The target is a HipA N-terminal subdomain 1 domain-containing protein from Gordonia, possibly just one domain of it, and the binder is a nanobody. The site spans a polar helical face, a stretch of strands rich in aromatic side chains, and neighbouring loops.

Target sequence: MGFMGKENTPETNYLEDTGARFVRIELKDGRFRLIGQFFSPSEYEFSYSLDADATRQFADLLGLPLDDEFLAAVAARFERSNSQIEDFLKDNEIPHMFWNHWETPDGPW

Starting nanobody: QVQLVESGGGLVQPGRSLRLSCAASGYTLNNKPIAWYRQAPGKQRELVASIIDESNIKYADSVKGRFTISRDNGKNTVYLQMNSLKPEDTAVYYCNVVTQNYWGQGTQVTVSS

Predicted starting complex, target first:
């Protein structure tokens, strides 16, 4: 299996990166995103996107500054679990946009 | 540790109904994306239905109108009500916590005369 050069940076942190499952968090232009893409057994992708105000709210509730270590701190805080991040956003009513997409043999869902 | 246990499968005649259950322990299913898949012998596992909440439920075209997915958060359980069963529905049915890739062991559904 070929290795793609996926590295953790202040703007992108990979929570899961296997042959068929990819989950990352991003901080770009002051906006936090959680993105997942799964290729097996069906193609499924999803994202949670926070605007700048929601991102500040998220960071404030975590007690973390929005600096170059933010994504690494988030990943560690939630044990690299997208489910824990999702629960936190929902439990604390942090505004977000959710999107998902299934690709099936009969076309998109 | 997380366990998903499917139940409710069996051998039934065409046109009959079955209700599958997926009970979780060690993980709370509340408002998580849960899917039912099925796999017939010699075929790839295929997506049957998915649920996030009551406003985000989707079905494969082959089961739409016959199957209903639902969730009881109080029992930490997801259901698949399967009506008007056809021989083509014969398969092992699996529940899946999509974002964590947790799977149950499967339950066999056989639809035959």
């Amino acid at each position: 299996m070929g290795f793609m050069g996926k590295e953790n940076t202040p703007e992108t942190n990979y929570l899961e990166d296997t042959g068929a499952r990819f989950v990352r968090i991003e901080l770009k232009d002051g906006r936090f995103r959680l993105i997942g893409q799964f290729f097996s057994p069906s193609e499924y992708e999803f994202s949670y996107s926070l605007d700048a105000d929601a991102t500040r709210q998220f960071a404030d509730l975590l007690g973390l500054p929005l600096d170059d270590e933010f994504l690494a701190a988030v990943a560690a805080r939630f044990e690299r679990s997208n489910s824990q991040i999702e629960d936190f956003l929902k439990d604390n009513e942090i505004p977000h946009m959710f999107w998902n997409h299934w690709e099936t043999p009969d076309g998109p869902w | 540790q997380v366990q998903l246990v499917e139940s409710g499968g069996g051998l039934v005649q065409p046109g009959r109904s079955l209700r599958l259950s997926c009970a979780a322990s060690g993980y709370t299913l509340n408002n998580k994306p849960i899917a039912w898949y099925r796999q017939a012998p010699g075929k790839q596992r295929e997506l049957v239905a998915s649920i996030i909440d009551e406003s985000n439920i989707k079905y494969a075209d082959s089961v739409k109108g016959r199957f209903t997915i639902s969730r009881d958060n109080g029992k930490n359980t997801v259901y698949l009500q399967m009506n008007s069963l056809k021989p083509e529905d014969t398969a092992v049915y699996y529940c899946n916590v999509v974002t964590q890739n947790y799977w149950g062991q499967g339950t066999q559904v056989t639809v035959s005369s």

All structures and outcomes here were computed, and none was measured. Residues are numbered sequentially along each chain, without an antibody numbering scheme. Each variant was compared with the parent, the best design up to that point.

Y27H/V98Q/Q100Y was predicted to bind more weakly. In the parent, the nanobody's Y27 (CDR1) and Q100 (CDR3) both met target S83, while V98 (CDR3) nestled among target F38, Y44 and W102. Polar glutamine may suit that aromatic patch poorly, but the variant could not be placed reliably, and no single change can be blamed.

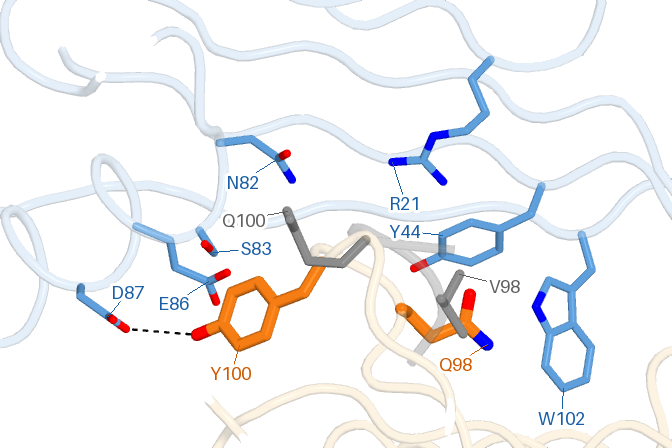
V98Q and Q100Y near target R21, Y44, S83 and W102, with old side chains in gray, new ones in orange and target residues in blue. Only one of the repeated predictions is pictured each time, with dashes for its possible hydrogen bonds; some don't hold up in repeat predictions, and the text doesn't count them.

K32Y/V98G was predicted to diminish binding sharply, and its position on the target was uncertain. K32 in CDR1 had formed a salt bridge with target D87 and a hydrogen bond with S83. Tyrosine lacks the charge, and glycine removes the side chain that filled the aromatic patch, so either loss could have mattered.

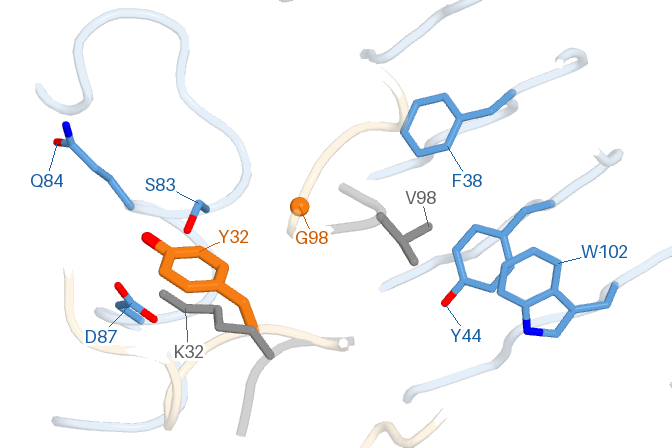
V98G and K32Y laid onto the parent's pose, with target F38, Y44, S83, D87 and W102.

For K32R/T99P, the prediction was much weaker binding, with no dependable pose. T99 in CDR3 had rested against target F38 and F46 and hydrogen-bonded to R21 through its backbone. Arginine keeps the charge at position 32, whereas proline restricts the backbone and may have distorted CDR3, though the two effects were not separated.

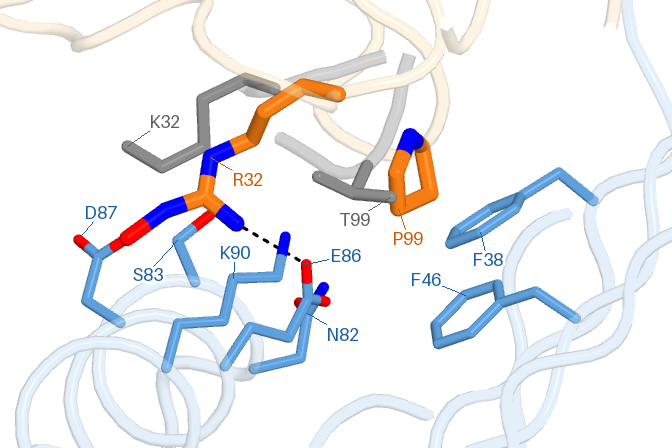
T99P and K32R beside target F38, F46, E86 and D87.

V98I alone was predicted to bind more weakly. Isoleucine is only one carbon larger than valine, yet the complex no longer settled into a clear arrangement. The space among target F38, Y44 and W102 may have little room to spare.

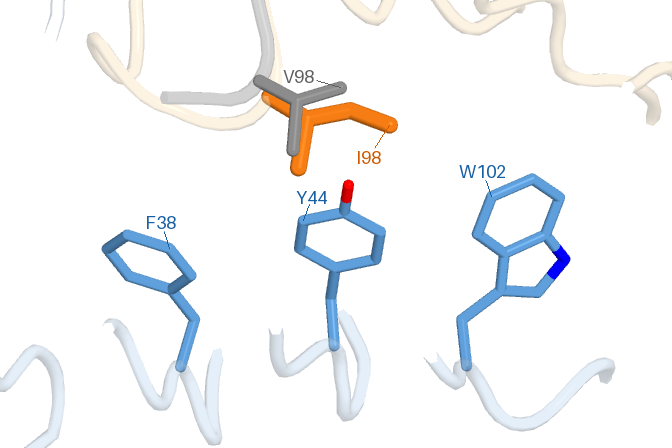
V98I among target F38, Y44 and W102.

K32D/P33I/N101I greatly diminished predicted binding. Aspartate put a negative charge where lysine had paired with target D87, which would be expected to repel. The variant also replaced P33 in CDR1, which had grazed target Y44, and N101 in CDR3, which had leaned on R21. Without a trustworthy pose, their shares are unknown.

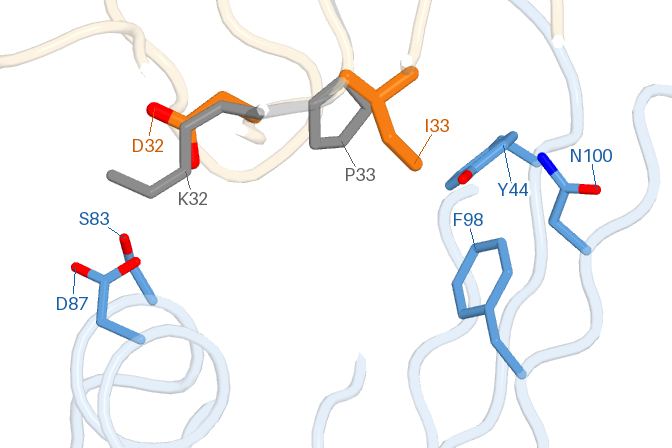
K32D and P33I laid onto the parent's pose, near target Y44, S83 and D87.

Y59F was predicted to bind more tightly and became the parent. This CDR2 position only brushed target W109, both before and after losing its hydroxyl, so the contacts do not explain the gain.

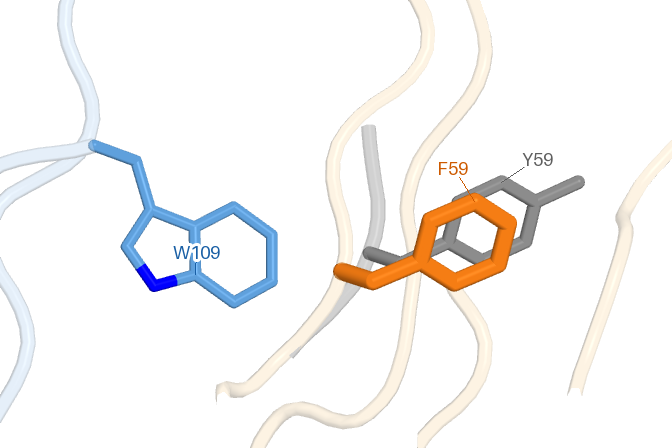
Y59F beside target W109.

K32R/S50A was predicted to diminish binding. In the new parent, S50 in CDR2 lay against target W102 and hydrogen-bonded to it, which alanine's side chain cannot do. The model was too uncertain to show whether arginine kept lysine's links to target S83 and D87.

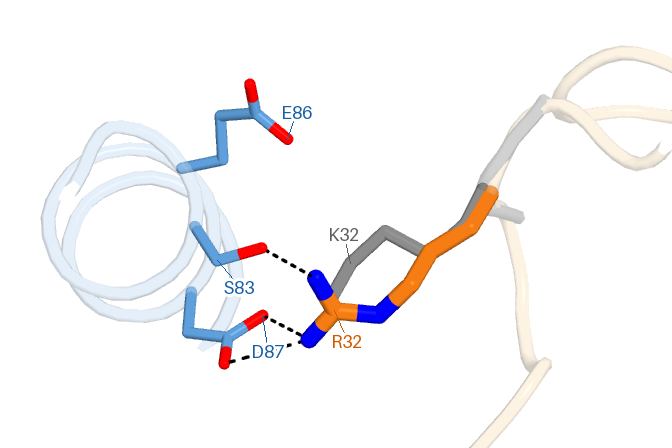
K32R near target S83, E86 and D87.

With Y27F, predicted binding became far weaker. Removing the hydroxyl ruled out the nanobody's hydrogen bond from this side chain to target S83, and left a large nonpolar ring facing a polar helix. That mismatch is a possible cause, but there was no reliable pose to confirm it.

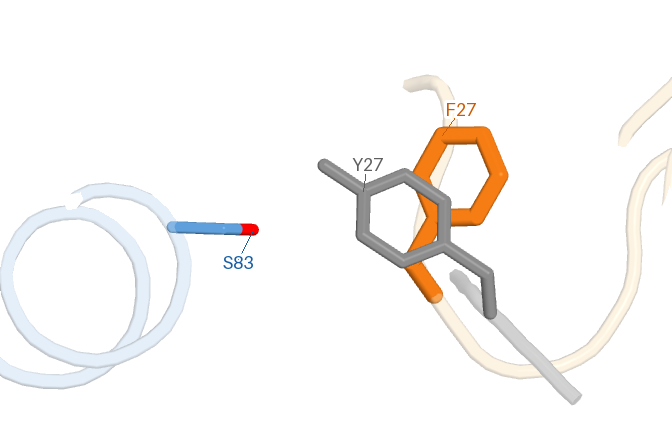
Y27F beside target S83.

S50A/F59Y was predicted to bind more weakly. Alanine still touched target W102 but lost the hydrogen bond, and the restored tyrosine only skimmed W109. The nanobody's I52 gained contact with W102, while its K32 lost the hydrogen bond to target S83 and its V98 backbone lost the one to R21.

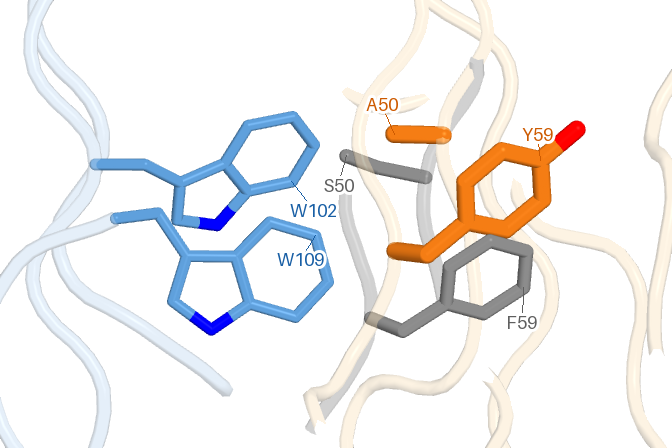
S50A and F59Y with target W102 and W109.

Q100T on its own was predicted to diminish binding, and left the placement in doubt. The parent's glutamine had reached the target's helix, hydrogen-bonding to N82 and resting on S83. Threonine may have been too short to do the same from this parent's CDR3.

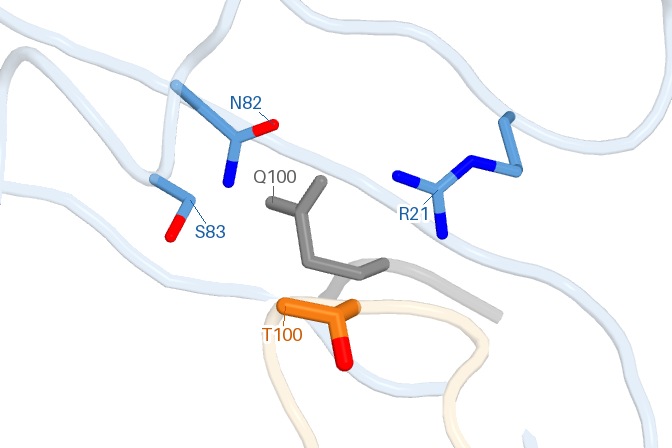
Q100T near target R21, N82 and S83.

K58I/Q100T was predicted to bind much more weakly, also without a clear pose. K58 in CDR2 had lain along target W109 and hydrogen-bonded to its backbone. The drop exceeded that of Q100T alone, suggesting that branched, nonpolar isoleucine was a poor substitute for lysine's flexible chain and polar tip.

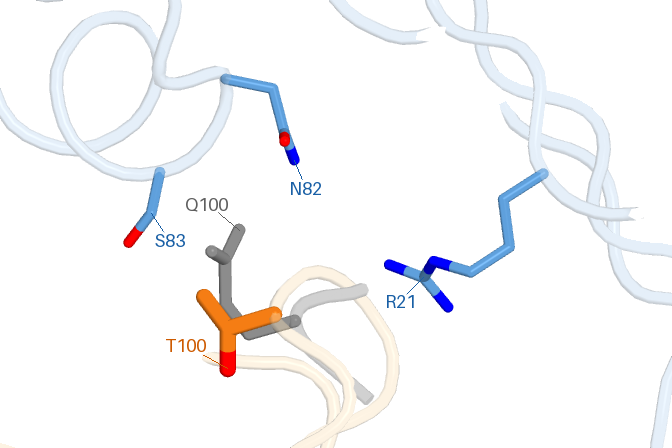
Q100T from the K58I/Q100T variant, with target R21, N82 and S83.

S50A by itself diminished predicted binding. Alanine again touched target W102 without hydrogen-bonding to it. New contacts from the nanobody's N31 to target K90 and from I52 to W102 came with the loss of its hydrogen bonds to S83 through K32 and to R21 through V98. In this parent, the serine hydroxyl may have helped position the wider interface.

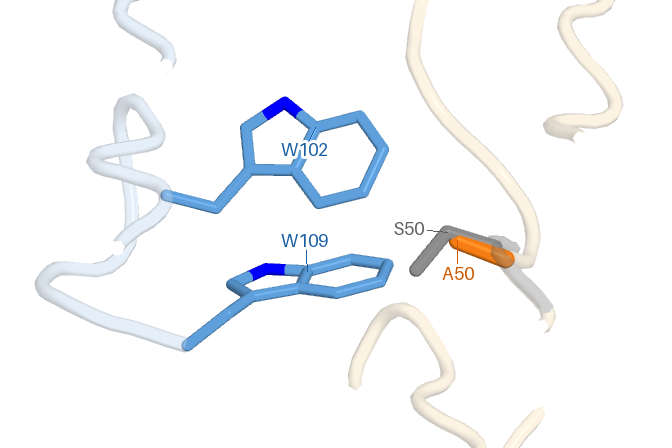
S50A beside target W102 and W109.

Y27G/K32R/S50T was predicted to bind more weakly. Glycine made no lasting contact, and arginine kept the salt bridge to target D87 but not the bond to S83. Threonine touched target W102 and W109 without serine's hydrogen bond. The nanobody's A35, V98 and Q100 also lost interactions with target W102, R21 and N82, respectively, so the cost may have been spread widely.

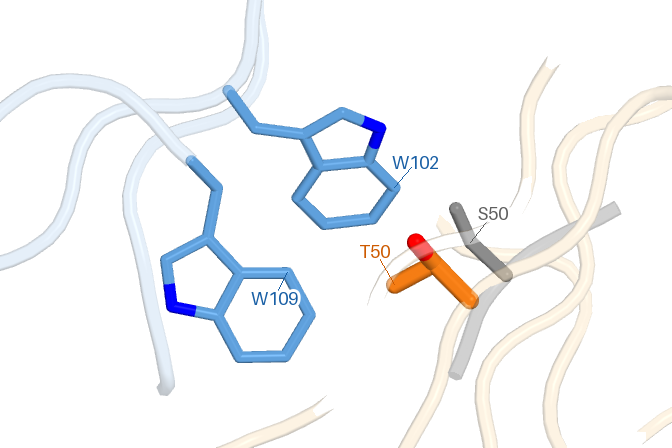
S50T from the Y27G/K32R/S50T variant, with target W102 and W109.

Y27L/K58Q left predicted binding about the same. Leucine made no steady contact, and glutamine stayed against target W109 without the bond to its backbone. The nanobody's Q100 switched its hydrogen bond from target N82 to S83, perhaps compensating for the tyrosine. Neither lost bond from positions 27 and 58 seemed indispensable, so the missing bond alone probably does not explain Y27F.

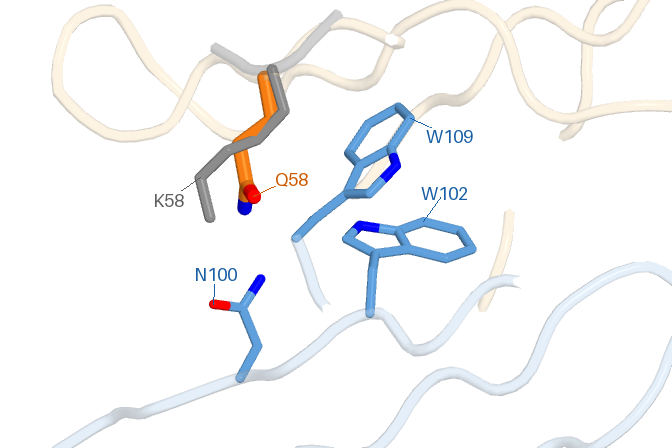
K58Q near target N100, W102 and W109.

L29I/I52L/F59Y was predicted to diminish binding greatly, and no convincing pose emerged. L29 in CDR1 had no regular target contact, while I52 in CDR2 had sat against target F98. Moving the branch points of these side chains may have disturbed loop shape or fit, but the variant also undid the helpful Y59F.

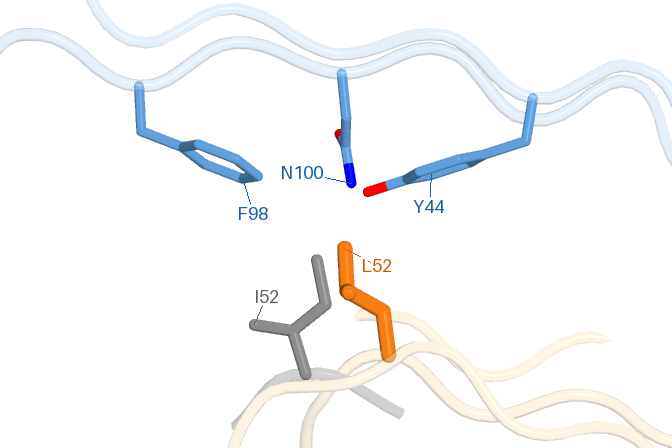
I52L near target Y44, F98 and N100.

K32R/P33G/Q100T was predicted to boost binding, and all three changes were carried forward. Arginine formed salt bridges with both target E86 and D87, although it came close to positively charged K90. Glycine gave up proline's contact with target Y44, and the new threonine only grazed S83. The nanobody's T99 gained contact with Y44 and a backbone hydrogen bond to N82, its Y27 switched from S83 to D87, and its V98 and N101 lost their links to R21.

Q100T had hurt alone, and K32R had appeared only in weaker variants. Glycine's flexibility may have let the loops settle differently, with arginine's broad charged group spanning both acids, but P33G was never tested separately.

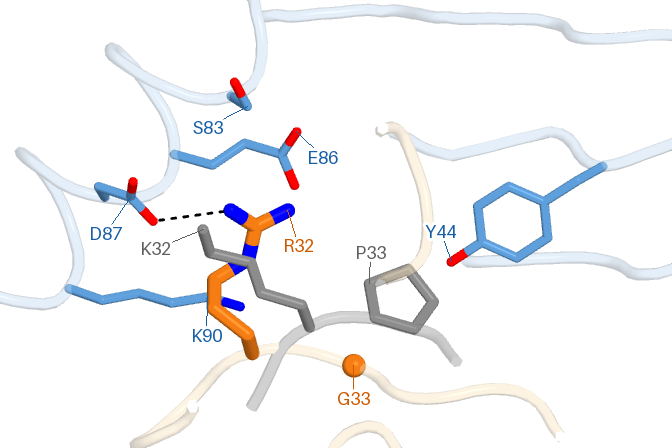
K32R and P33G with target Y44, S83, E86, D87 and K90.

Y27G/F59M was predicted to bind more tightly still and became the next parent. Glycine dropped the hydrogen bond to target D87, and methionine touched W109 as lightly as phenylalanine had. The nanobody's R32 gained a hydrogen bond to target S83 and closer contact with E86, and shed its charge conflict with K90. At target W102, framework Y37 gained a hydrogen bond, while S50 lost its own and A35 lost contact. Removing the tyrosine at 27 may have given arginine room, though either change could have driven the gain.

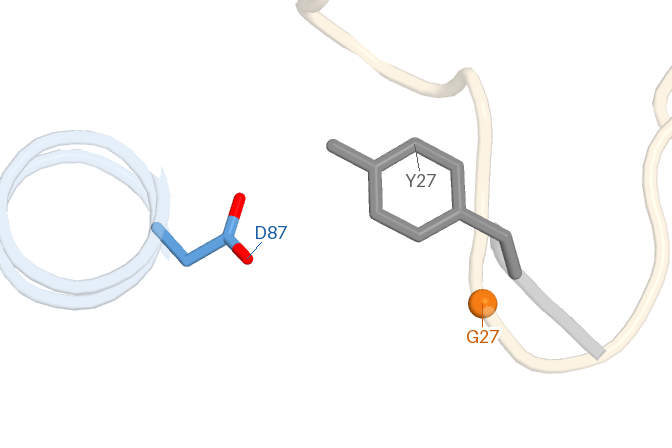
Y27G beside target D87.

T100N was predicted to bind far more weakly. The parent's threonine had only light contacts with target R21, F38 and S83, and asparagine kept just the one with R21. The nanobody's R32 lost its salt bridge to target E86 and its close fit against E86 and K90. Hydrogen bonds gained from N31 to target D91 and from S50 to W102, plus A35's renewed contact, did not compensate. Position 100 seemed to matter through its effect on the surrounding interface.

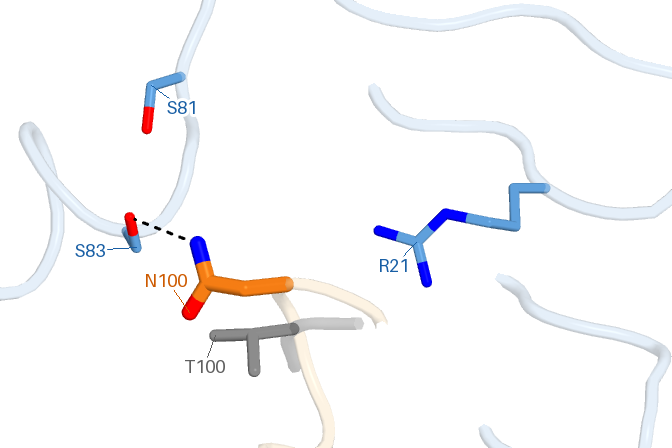
T100N near target R21, S81 and S83.

S50A/T100R also sharply diminished predicted binding. Alanine kept its contact with target W102, and the new arginine lay against S83 and formed a salt bridge with D87. But the nanobody shifted, and its R32 lost the links to target S83 and E86 while gaining a salt bridge to D91. A second arginine may have competed for the same acidic patch, though S50A could have contributed.

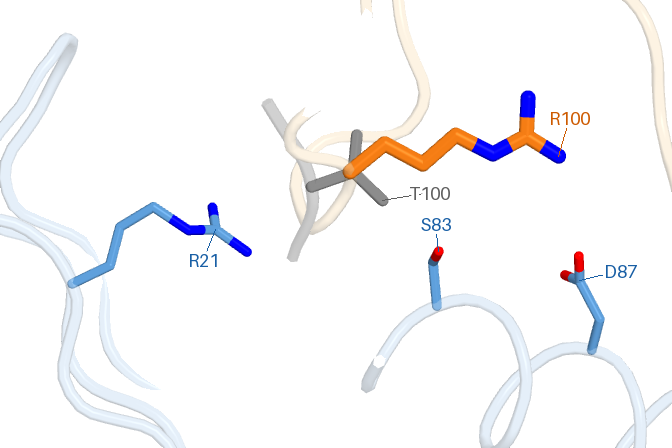
T100R near target R21, S83 and D87.

The best design overall carried Y27G/K32R/P33G/F59M/Q100T, with position 59 having passed from the starting tyrosine through phenylalanine to methionine. It was predicted to bind far more tightly than the starting nanobody, and its interface was modelled with confidence.

Final nanobody: QVQLVESGGGLVQPGRSLRLSCAASGGTLNNRGIAWYRQAPGKQRELVASIIDESNIKMADSVKGRFTISRDNGKNTVYLQMNSLKPEDTAVYYCNVVTTNYWGQGTQVTVSS

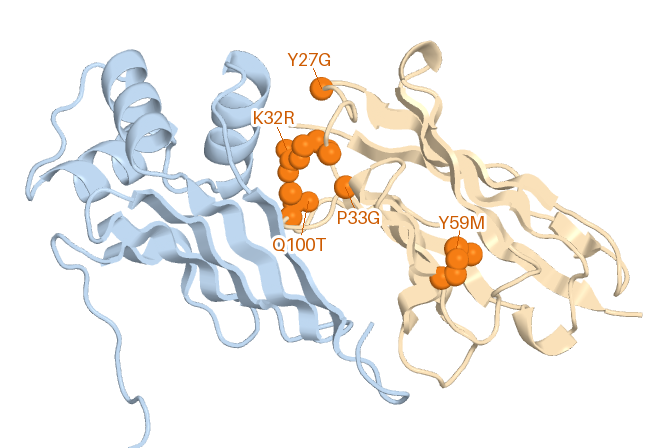
The final complex, with the target in pale blue, the nanobody in pale orange and side chains that differ from the start as orange spheres.

On the target's helix, the predictions favor a positive side chain at nanobody position 32, ideally an arginine that pairs with both E86 and D87 and hydrogen-bonds to S83. That arrangement came with glycines at nanobody positions 27 and 33 and threonine at 100, which are best treated as a set. The nanobody's N31 adds contact with target K90, and its T99 links target N82 and E86 to the aromatic F46 and F98.

On the aromatic surface, the predictions favor a close fit: nanobody V98 against target Y44 and W102, a small serine at 50 against W102, I52 against F98, and a flexible, polar-tipped side chain at 58 along W109. The framework contributes too, with L47 against both target tryptophans, Y37 hydrogen-bonding to S42 and W102, and Y37, R45 and W103 around target P41.

The predictions argue against enlarging nanobody V98, putting alanine at 50 or phenylalanine at 27, and replacing the final T100 with asparagine. Loss of the positive charge at 32, isoleucine at 58, proline at 99 and arginine at 100 also look risky, though each was tested only alongside other changes. Once R32 bridged target E86 and D87, new contacts elsewhere did not make up for the predicted binding lost in variants that disturbed it.